The target is a bacterial CMP/dCMP-type deaminase domain-containing protein.

Target sequence: MMPTLNQFSVMLPSWIEKQVDFDATYSSDSQKLQLAIDLSGWNVDNESGGPFGAAVFDDGSGQLIAVGVNRAVPELCSTAHAEIMAVSLAQKRLQLYRLDLARDRRFILASSAQPCSMCFGALLWSGISRLIYGADRDQVMRIGGFEEGPLPENWQAECEKRRILVEEPFLQKEACEVLKRYNLKNGIVY

Starting nanobody, numbered sequentially along its chain: DVQLVESGGGLVQAGGSLRLSCAASGFTFSDAVMYWGRQAPGKGREWVSGIWPEGDITAYASSVKGRFTISRDNAKNTLYLQMNNLKPEDTALYYCVKAAYIGGIQTGANNPDNYWGQGTQVTVSS

Modelled complex:
Amino acid sequence: MMPTLNQFSVMLPSWIEKQVDFDATYSSDSQKLQLAIDLSGWNVDNESGGPFGAAVFDDGSGQLIAVGVNRAVPELCSTAHAEIMAVSLAQKRLQLYRLDLARDRRFILASSAQPCSMCFGALLWSGISRLIYGADRDQVMRIGGFEEGPLPENWQAECEKRRILVEEPFLQKEACEVLKRYNLKNGIVY
Amino acid sequence: DVQLVESGGGLVQAGGSLRLSCAASGFTFSDAVMYWGRQAPGKGREWVSGIWPEGDITAYASSVKGRFTISRDNAKNTLYLQMNNLKPEDTALYYCVKAAYIGGIQTGANNPDNYWGQGTQVTVSS
């Protein structure tokens, strides 16, 4: 039995520093969402976690703030989902426990897939103003076999009550190709 | 009953090519995730390649990527493996594998509940 710990950490894979240009500007929603999808594919190809990617941007300027990929198995941390990694790193980088505390700035989360019940809950306290995503819940479950957990029937309305705009999914084909590739390559579903 | 019958194995010199076929019956082939697996002498079973039901998405083990090509013909209920630039380490019994479906979820290539054929022997001489 391991001794009691006072802290824990989760780390992004080392390839992110070479693959991601943190100085780049992502002007359109398609560019933002494509990065999240690319992150999911790179995570699969590098065997560094599950087939999910996310990124936080300044919605106005298109500045990339932080990225995330699934790290649950490699980091032995079931909460280390792509969305949680991206939001947590964005909050640390900006030194804000809620992103909507940033004066005159709004932040968008791009996720390769619709957030599961855990990530949906995290989104409600994140200070994100807008969500864009690729693969929907049914696609993630059917293609990937991942448990998504319970969501409120109108989860989009719950986001809107908290001033979080949820866009209709797009780039779904591109996002689903990553899920299919992951299913074939590893054959392991968690 | 699921039946998977592999053919096309044989003896070939290093650098050569072979094309394996798997005739499938007893299930709706066009709905199934299919794999090729292999077992070398004295080793465990190894995943080689997989293909999505529509044939649009494929994946390969790193040891064979760029040399092997998986494909399927859903009209003929047949799975294929084109093997090029064969190496002695490719020597193995090659199996056609149909993913099982557990709890609404397709199983991975090495799951013991999957359906395996009899296998076809591939021997690559140096």
């Amino acid at each position: 039995m391991m001794p009691t710990l006072n802290q824990f950490s989760v780390m992004l894979p080392s390839w992110i520093e070479k693959q991601v240009d943190f100085d780049a500007t992502y002007s359109s929603d398609s560019q933002k969402l494509q990065l999240a999808i690319d992150l999911s594919g790179w995570n699969v190809d590098n065997e560094s976690g599950g087939p999910f990617g996310a990124a936080v941007f300044d919605d106005g300027s298109g500045q990339l703030i932080a990225v995330g990929v699934n790290r649950a198995v490699p980091e032995l941390c079931s909460t280390a989902h792509a969305e949680i990694m991206a939001v947590s790193l964005a909050q640390k980088r900006l030194q804000l426990y809620r992103l909507d505390l940033a004066r005159d700035r709004r932040f968008i989360l791009a996720s390769s897939a619709q957030p599961c019940s855990m990530c949906f809950g995290a989104l409600l306290w994140s200070g994100i103003s807008r969500l864009i995503y690729g693969a929907d819940r049914d696609q993630v479950m059917r293609i990937g076999g991942f448990e998504e957990g319970p969501l409120p029937e109108n989860w989009q309305a719950e986001c809107e009550k908290r001033r979080i705009l949820v866009e209709e999914p797009f780039l779904q084909k591109e996002a689903c190709e990553v899920l299919k590739r992951y299913n074939l390559k590893n054959g392991i579903v968690y | 009953d699921v039946q998977l019958v592999e053919s096309g194995g044989g003896l070939v010199q290093a650098g050569g090519s072979l094309r394996l076929s798997c005739a499938a019956s007893g299930f709706t082939f066009s709905d199934a995730v299919m794999y090729w697996g292999r077992q070398a002498p004295g080793k465990g079973r190894e995943w080689v390649s997989g293909i999505w039901p529509e044939g649009d998405i494929t994946a390969y083990a790193s040891s064979v990527k760029g040399r092997f090509t998986i494909s399927r013909d859903n009209a003929k209920n047949t799975l294929y493996l084109q093997m090029n630039n064969l190496k002695p380490e490719d020597t193995a019994l090659y199996y056609c594998v149909k993913a099982a479906y557990i709890g609404g979820i397709q199983t991975g290539a090495n799951n013991p509940d999957n359906y395996w054929g009899q296998g076809t022997q591939v021997t690559v001489s140096s």

All structures and effects on binding described here are computed estimates that have not been tested by experiment.

The first design makes two replacements in the nanobody's CDR2, Gly50 to Gln and Ile57 to Lys. The starting nanobody, which serves as the working design, has no reliable placement on the target, so neither old residue has known contacts. The pair is predicted to bind worse. Its placement is also uncertain, and the loss cannot be assigned to either replacement.

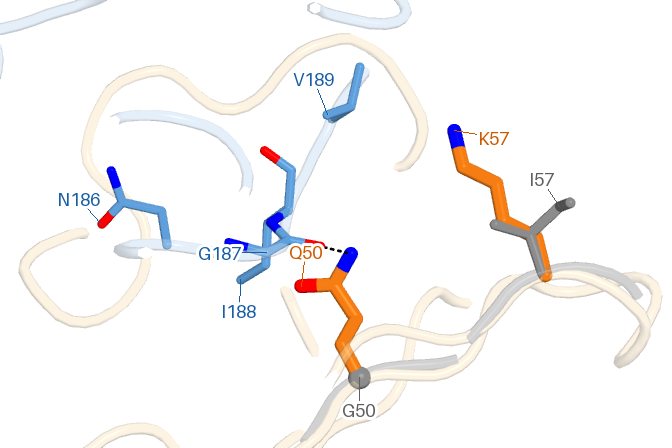
Gly50 to Gln and Ile57 to Lys near target Asn186, Gly187, Ile188 and Val189, with the old binder laid onto the new pose, old side chains in gray, new ones in orange and target residues in blue. Here and below, any dashes link polar atoms that lie close in one sampled model; only those that persist from model to model count as bonds in the text.

Thr58 to Ile exchanges a hydroxyl-bearing CDR2 side chain, whose partners are unknown, for a hydrophobic one. Predicted binding is about the same. The binding position stays unresolved, and the working design keeps threonine.

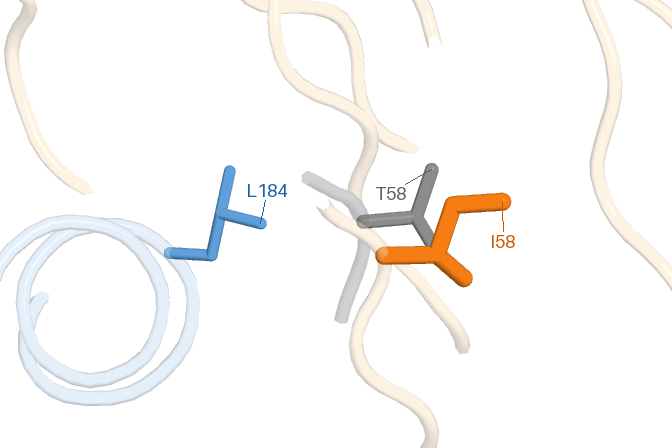
Thr58 to Ile, shown with target Leu184.

In CDR1, Tyr35 to Gly removes an aromatic side chain that has no established contacts. This design is expected to be a weaker binder. The model offers no dependable contacts to explain why, though losing a whole ring could leave a gap or loosen the local structure.

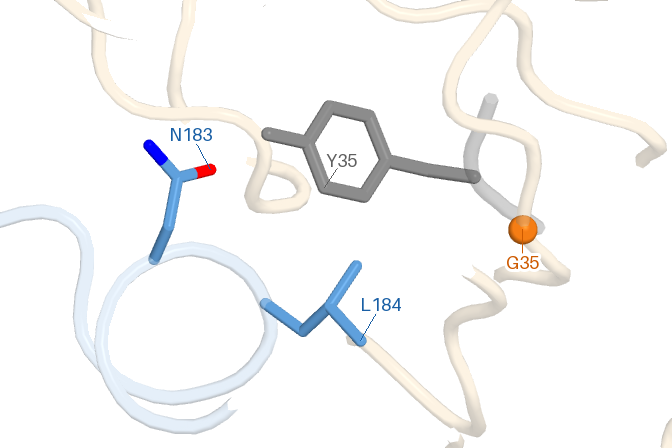
Tyr35 to Gly, shown with target Asn183 and Leu184.

Trp52 to Phe shrinks an aromatic residue in CDR2, again with no known partner on the target. The phenylalanine version is predicted to bind worse. It cannot be placed reliably either, but the result suggests that aromatic character alone does not substitute for the larger indole ring.

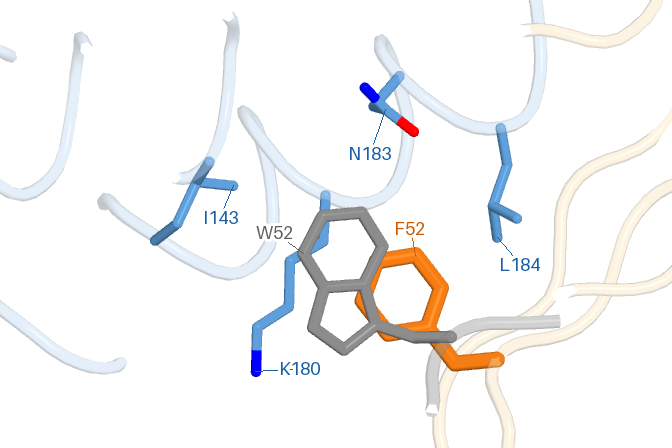
Trp52 to Phe, shown with target Ile143, Lys180, Asn183 and Leu184.

Ile57 to Arg puts a long, positively charged side chain in place of a branched hydrocarbon whose contacts are undetermined. A weaker binder is expected. With both placements in doubt, the cause could be the charge, the shape or both.

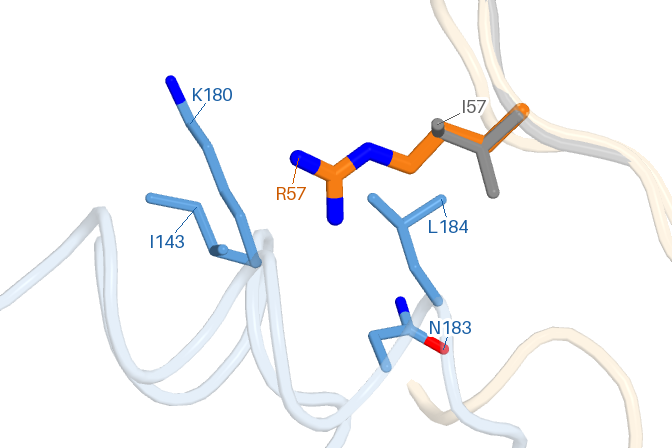
Ile57 to Arg near target Ile143, Lys180, Asn183 and Leu184, with the old binder laid onto the new pose.

Gly50 to Tyr and Ile51 to Tyr bring two rings into adjacent CDR2 positions, neither of which has defined contacts. Together they are predicted to bind worse. The added bulk may be hard to accommodate, but the unsettled model cannot confirm this or separate the two effects.

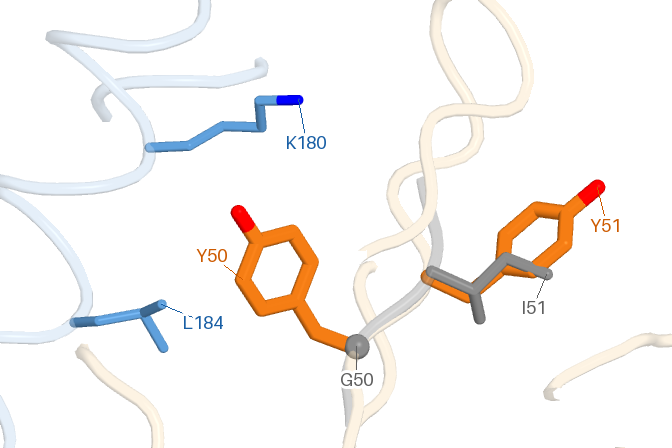
Gly50 to Tyr and Ile51 to Tyr near target Lys180 and Leu184, with the old binder laid onto the new pose.

Trp52 to Ser trades the indole, its partners still unknown, for a small polar group. The design is expected to be a weaker binder, and no trustworthy arrangement emerges. As with phenylalanine, the loss of side-chain surface is a plausible cause.

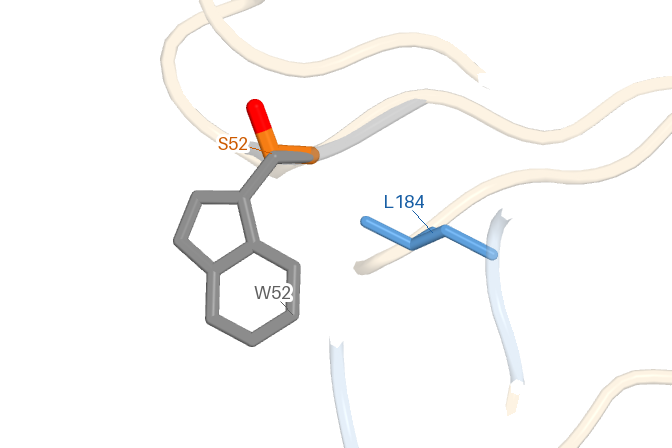
Trp52 to Ser near target Leu184, with the old binder laid onto the new pose.

Ile57 to Leu in CDR2 and Ile105 to Leu in CDR3 each move a branch point while preserving size and hydrophobicity. Neither isoleucine has assignable contacts. This combination is predicted to bind worse, and its uncertain placement gives no clue as to which replacement matters.

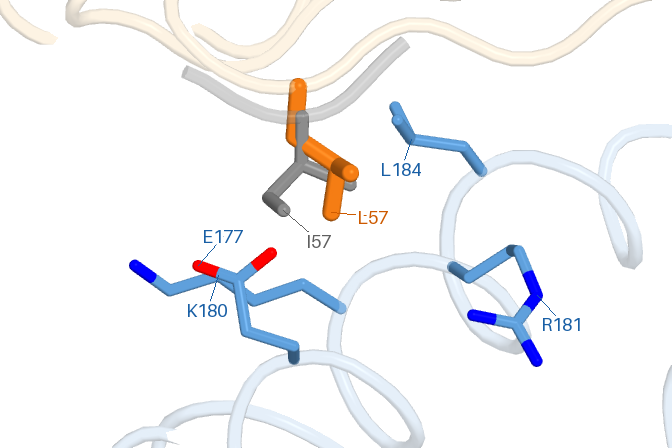
Ile57 to Leu, shown with target Glu177, Lys180, Arg181 and Leu184.

Ile57 to Leu is then made alone, with the isoleucine's contacts still undefined. It too is expected to be a weaker binder. No firm contacts appear, but since even an isomer falls short, position 57 probably depends on isoleucine's particular shape. The working design is still the starting nanobody.

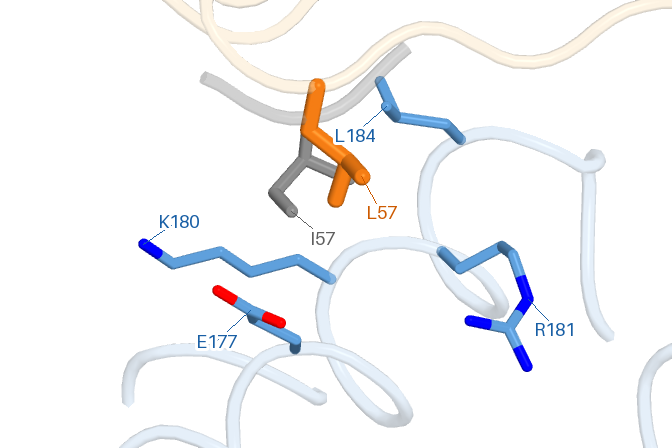
Ile57 to Leu on its own, shown with target Glu177, Lys180, Arg181 and Leu184.

The next design combines Pro53 to Ala in CDR2 with Ala109 to Asn in CDR3, two sites without established contacts. It is predicted to bind better and becomes the working design, carrying both replacements forward. The nanobody now takes a defined position on a helix and adjoining loop near the target's C-terminus. Its Asn109 hydrogen-bonds to the backbone of target Leu184 and rests against target Asn186, while Ala53 makes no consistent contact. The new amide may anchor CDR3, and removing proline may let CDR2 adjust, but neither is tested alone, so the gain belongs to the pair.

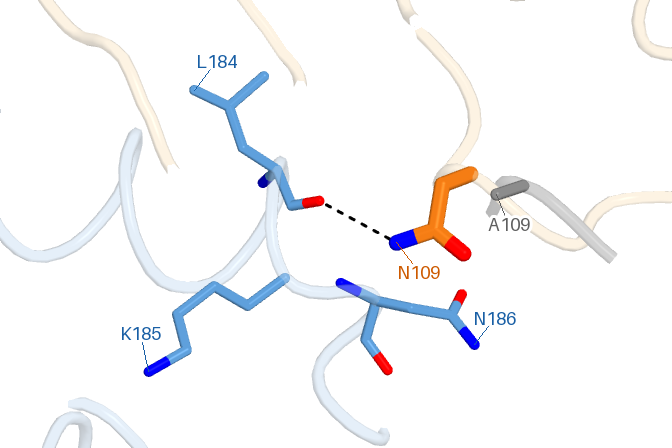
Ala109 to Asn, shown with target Leu184, Lys185 and Asn186.

Ile105 to Leu alters a CDR3 side chain that, in the new working design, lies against target Arg142 and Gly145. The result is predicted to bind worse. Leucine keeps only the Gly145 contact, the nanobody shifts, and its Gln106 loses a backbone hydrogen bond to target Asn183. Moving the branch away from the backbone may disturb how this stretch of CDR3 sits.

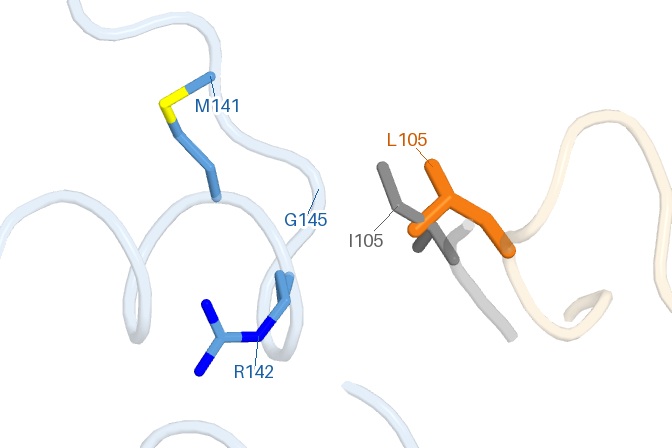
Ile105 to Leu, shown with target Met141, Arg142 and Gly145.

Gly50 to Ser adds a small side chain where the nanobody only grazes target Leu184. This design is expected to be a much weaker binder, and the model can no longer place it reliably. There may be no room for a side chain here, or the backbone may need glycine's flexibility. Either would fit the earlier designs containing Gln50 or Tyr50, although both had a second replacement.

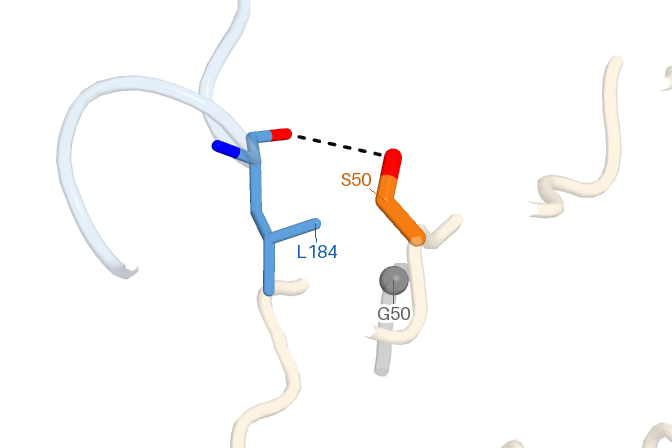
Gly50 to Ser, shown with target Leu184.

Ile105 to Val shortens by one carbon the side chain that meets target Arg142 and Gly145. A stronger binder is expected, and Val105 joins the working design. Like leucine, valine touches only Gly145, so losing Arg142 does not by itself account for leucine's result. Valine retains isoleucine's branch next to the backbone, which may preserve the loop's shape while fitting more compactly against the target.

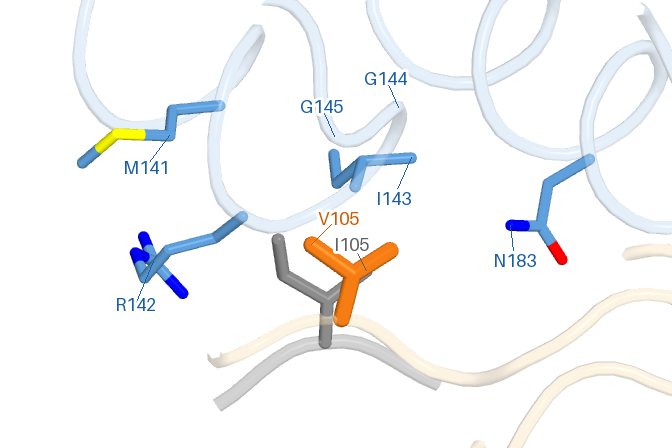
Ile105 to Val, shown with target Met141, Arg142, Ile143, Gly144, Gly145 and Asn183.

Trp52 to Asn and Ala59 to Trp remove a large ring from one CDR2 site and add one at another. In the working design, Trp52 spreads across target Ile143, Lys180, Asn183 and Leu184, and Ala59 sits against target Leu184 and Lys185. The design is predicted to bind far worse, and its position on the target becomes uncertain. Losing the broad Trp52 contact is a likely contributor, given the earlier single replacements there, but crowding at position 59 could also play a part.

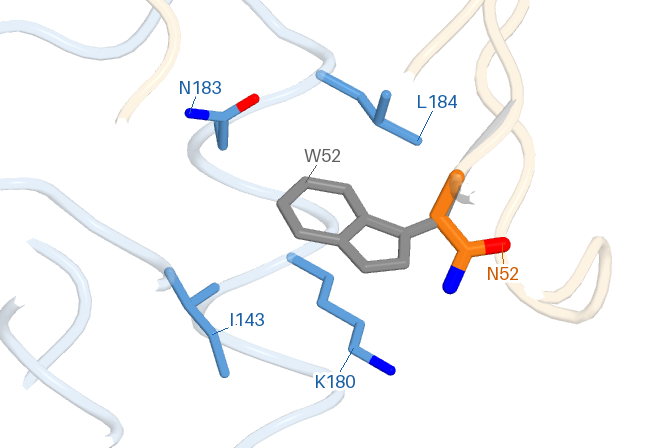
Trp52 to Asn near target Ile143, Lys180, Asn183 and Leu184, with the variant laid onto the earlier design's pose.

Trp52 to Gly and Asp56 to Thr change the same indole along with a nearby nanobody carboxylate that forms a salt bridge with target Lys180. A far weaker binder is expected. No credible binding arrangement remains, plausibly because nonpolar packing and charge pairing around Lys180 are removed together. The separate worth of the salt bridge is unknown.

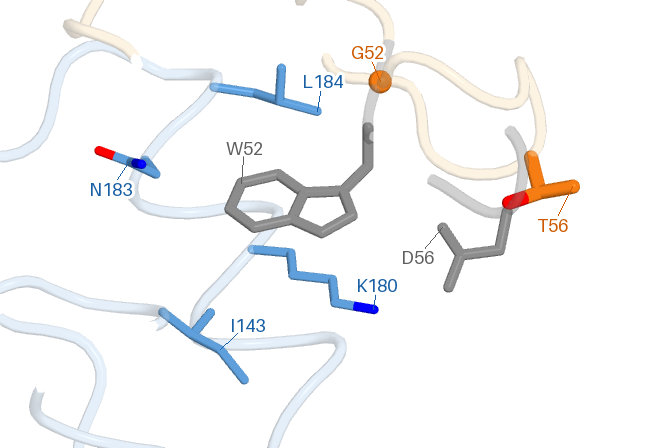
Trp52 to Gly and Asp56 to Thr, shown with target Ile143, Lys180, Asn183 and Leu184.

Tyr35 to His puts a smaller, more polar ring at the CDR1 position that presses on target Leu184. This design is predicted to bind better, and the working design takes on His35. Histidine touches the same leucine, so the contacts alone do not explain the gain. Considered alongside the glycine result, it suggests that a ring is useful here and that a compact one fits more comfortably.

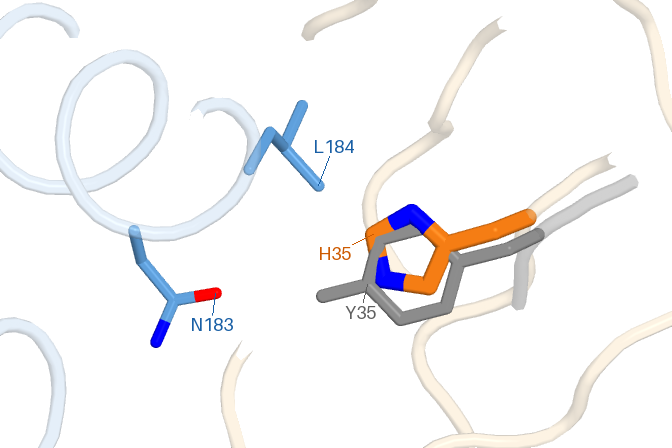
Tyr35 to His, shown with target Asn183 and Leu184.

The best design overall carries Tyr35 to His, Pro53 to Ala, Ile105 to Val and Ala109 to Asn. It is predicted to bind far better than the starting nanobody, with moderate confidence in the modeled interface.

Final sequence: DVQLVESGGGLVQAGGSLRLSCAASGFTFSDAVMHWGRQAPGKGREWVSGIWAEGDITAYASSVKGRFTISRDNAKNTLYLQMNNLKPEDTALYYCVKAAYIGGVQTGNNNPDNYWGQGTQVTVSS

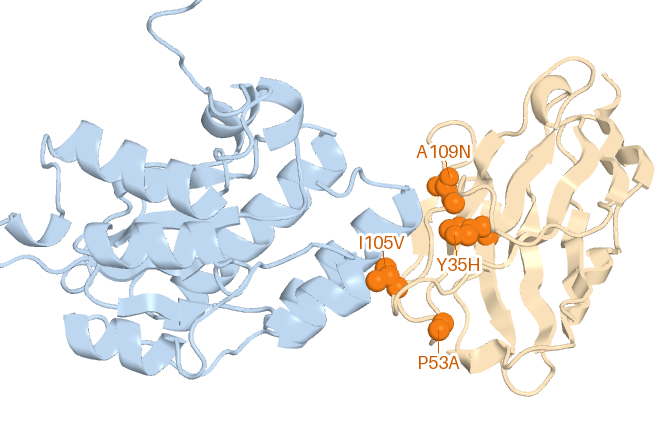
The whole final complex, with the target in pale blue, the binder in pale orange and the side chains that differ from the start as orange spheres.

The predictions favor a binder that surrounds Leu184 on the target helix running from Glu177 to Lys185. The nanobody does so with a compact ring at His35, a broad indole at Trp52 and a small side chain at Ala59, and it does best with no side chain at position 50. Trp52 also reaches target Ile143, Lys180 and Asn183. Along the same helix, the nanobody's branched Ile57 lies against Glu177, Lys180 and Arg181, its acidic Asp56 pairs with Lys180, and its framework Trp47 meets Lys185.

In CDR3, the predictions favor a small, beta-branched Val105 against target Gly145, with hydrogen-bonding groups nearby. The nanobody's Gln106 makes a backbone hydrogen bond with target Asn183, its Asn109 bonds to the Leu184 backbone, and its Asn110 bonds to Asn186. Asn109 is supported only in combination with Ala53, and the roles of Trp47, Asp56, Ala59, Gln106 and Asn110 rest on modeled contacts rather than single replacements. The changes that the predictions advise against are shrinking Trp52, adding a side chain at Gly50, stripping the ring from position 35, putting arginine at position 57, and using leucine at either 57 or 105.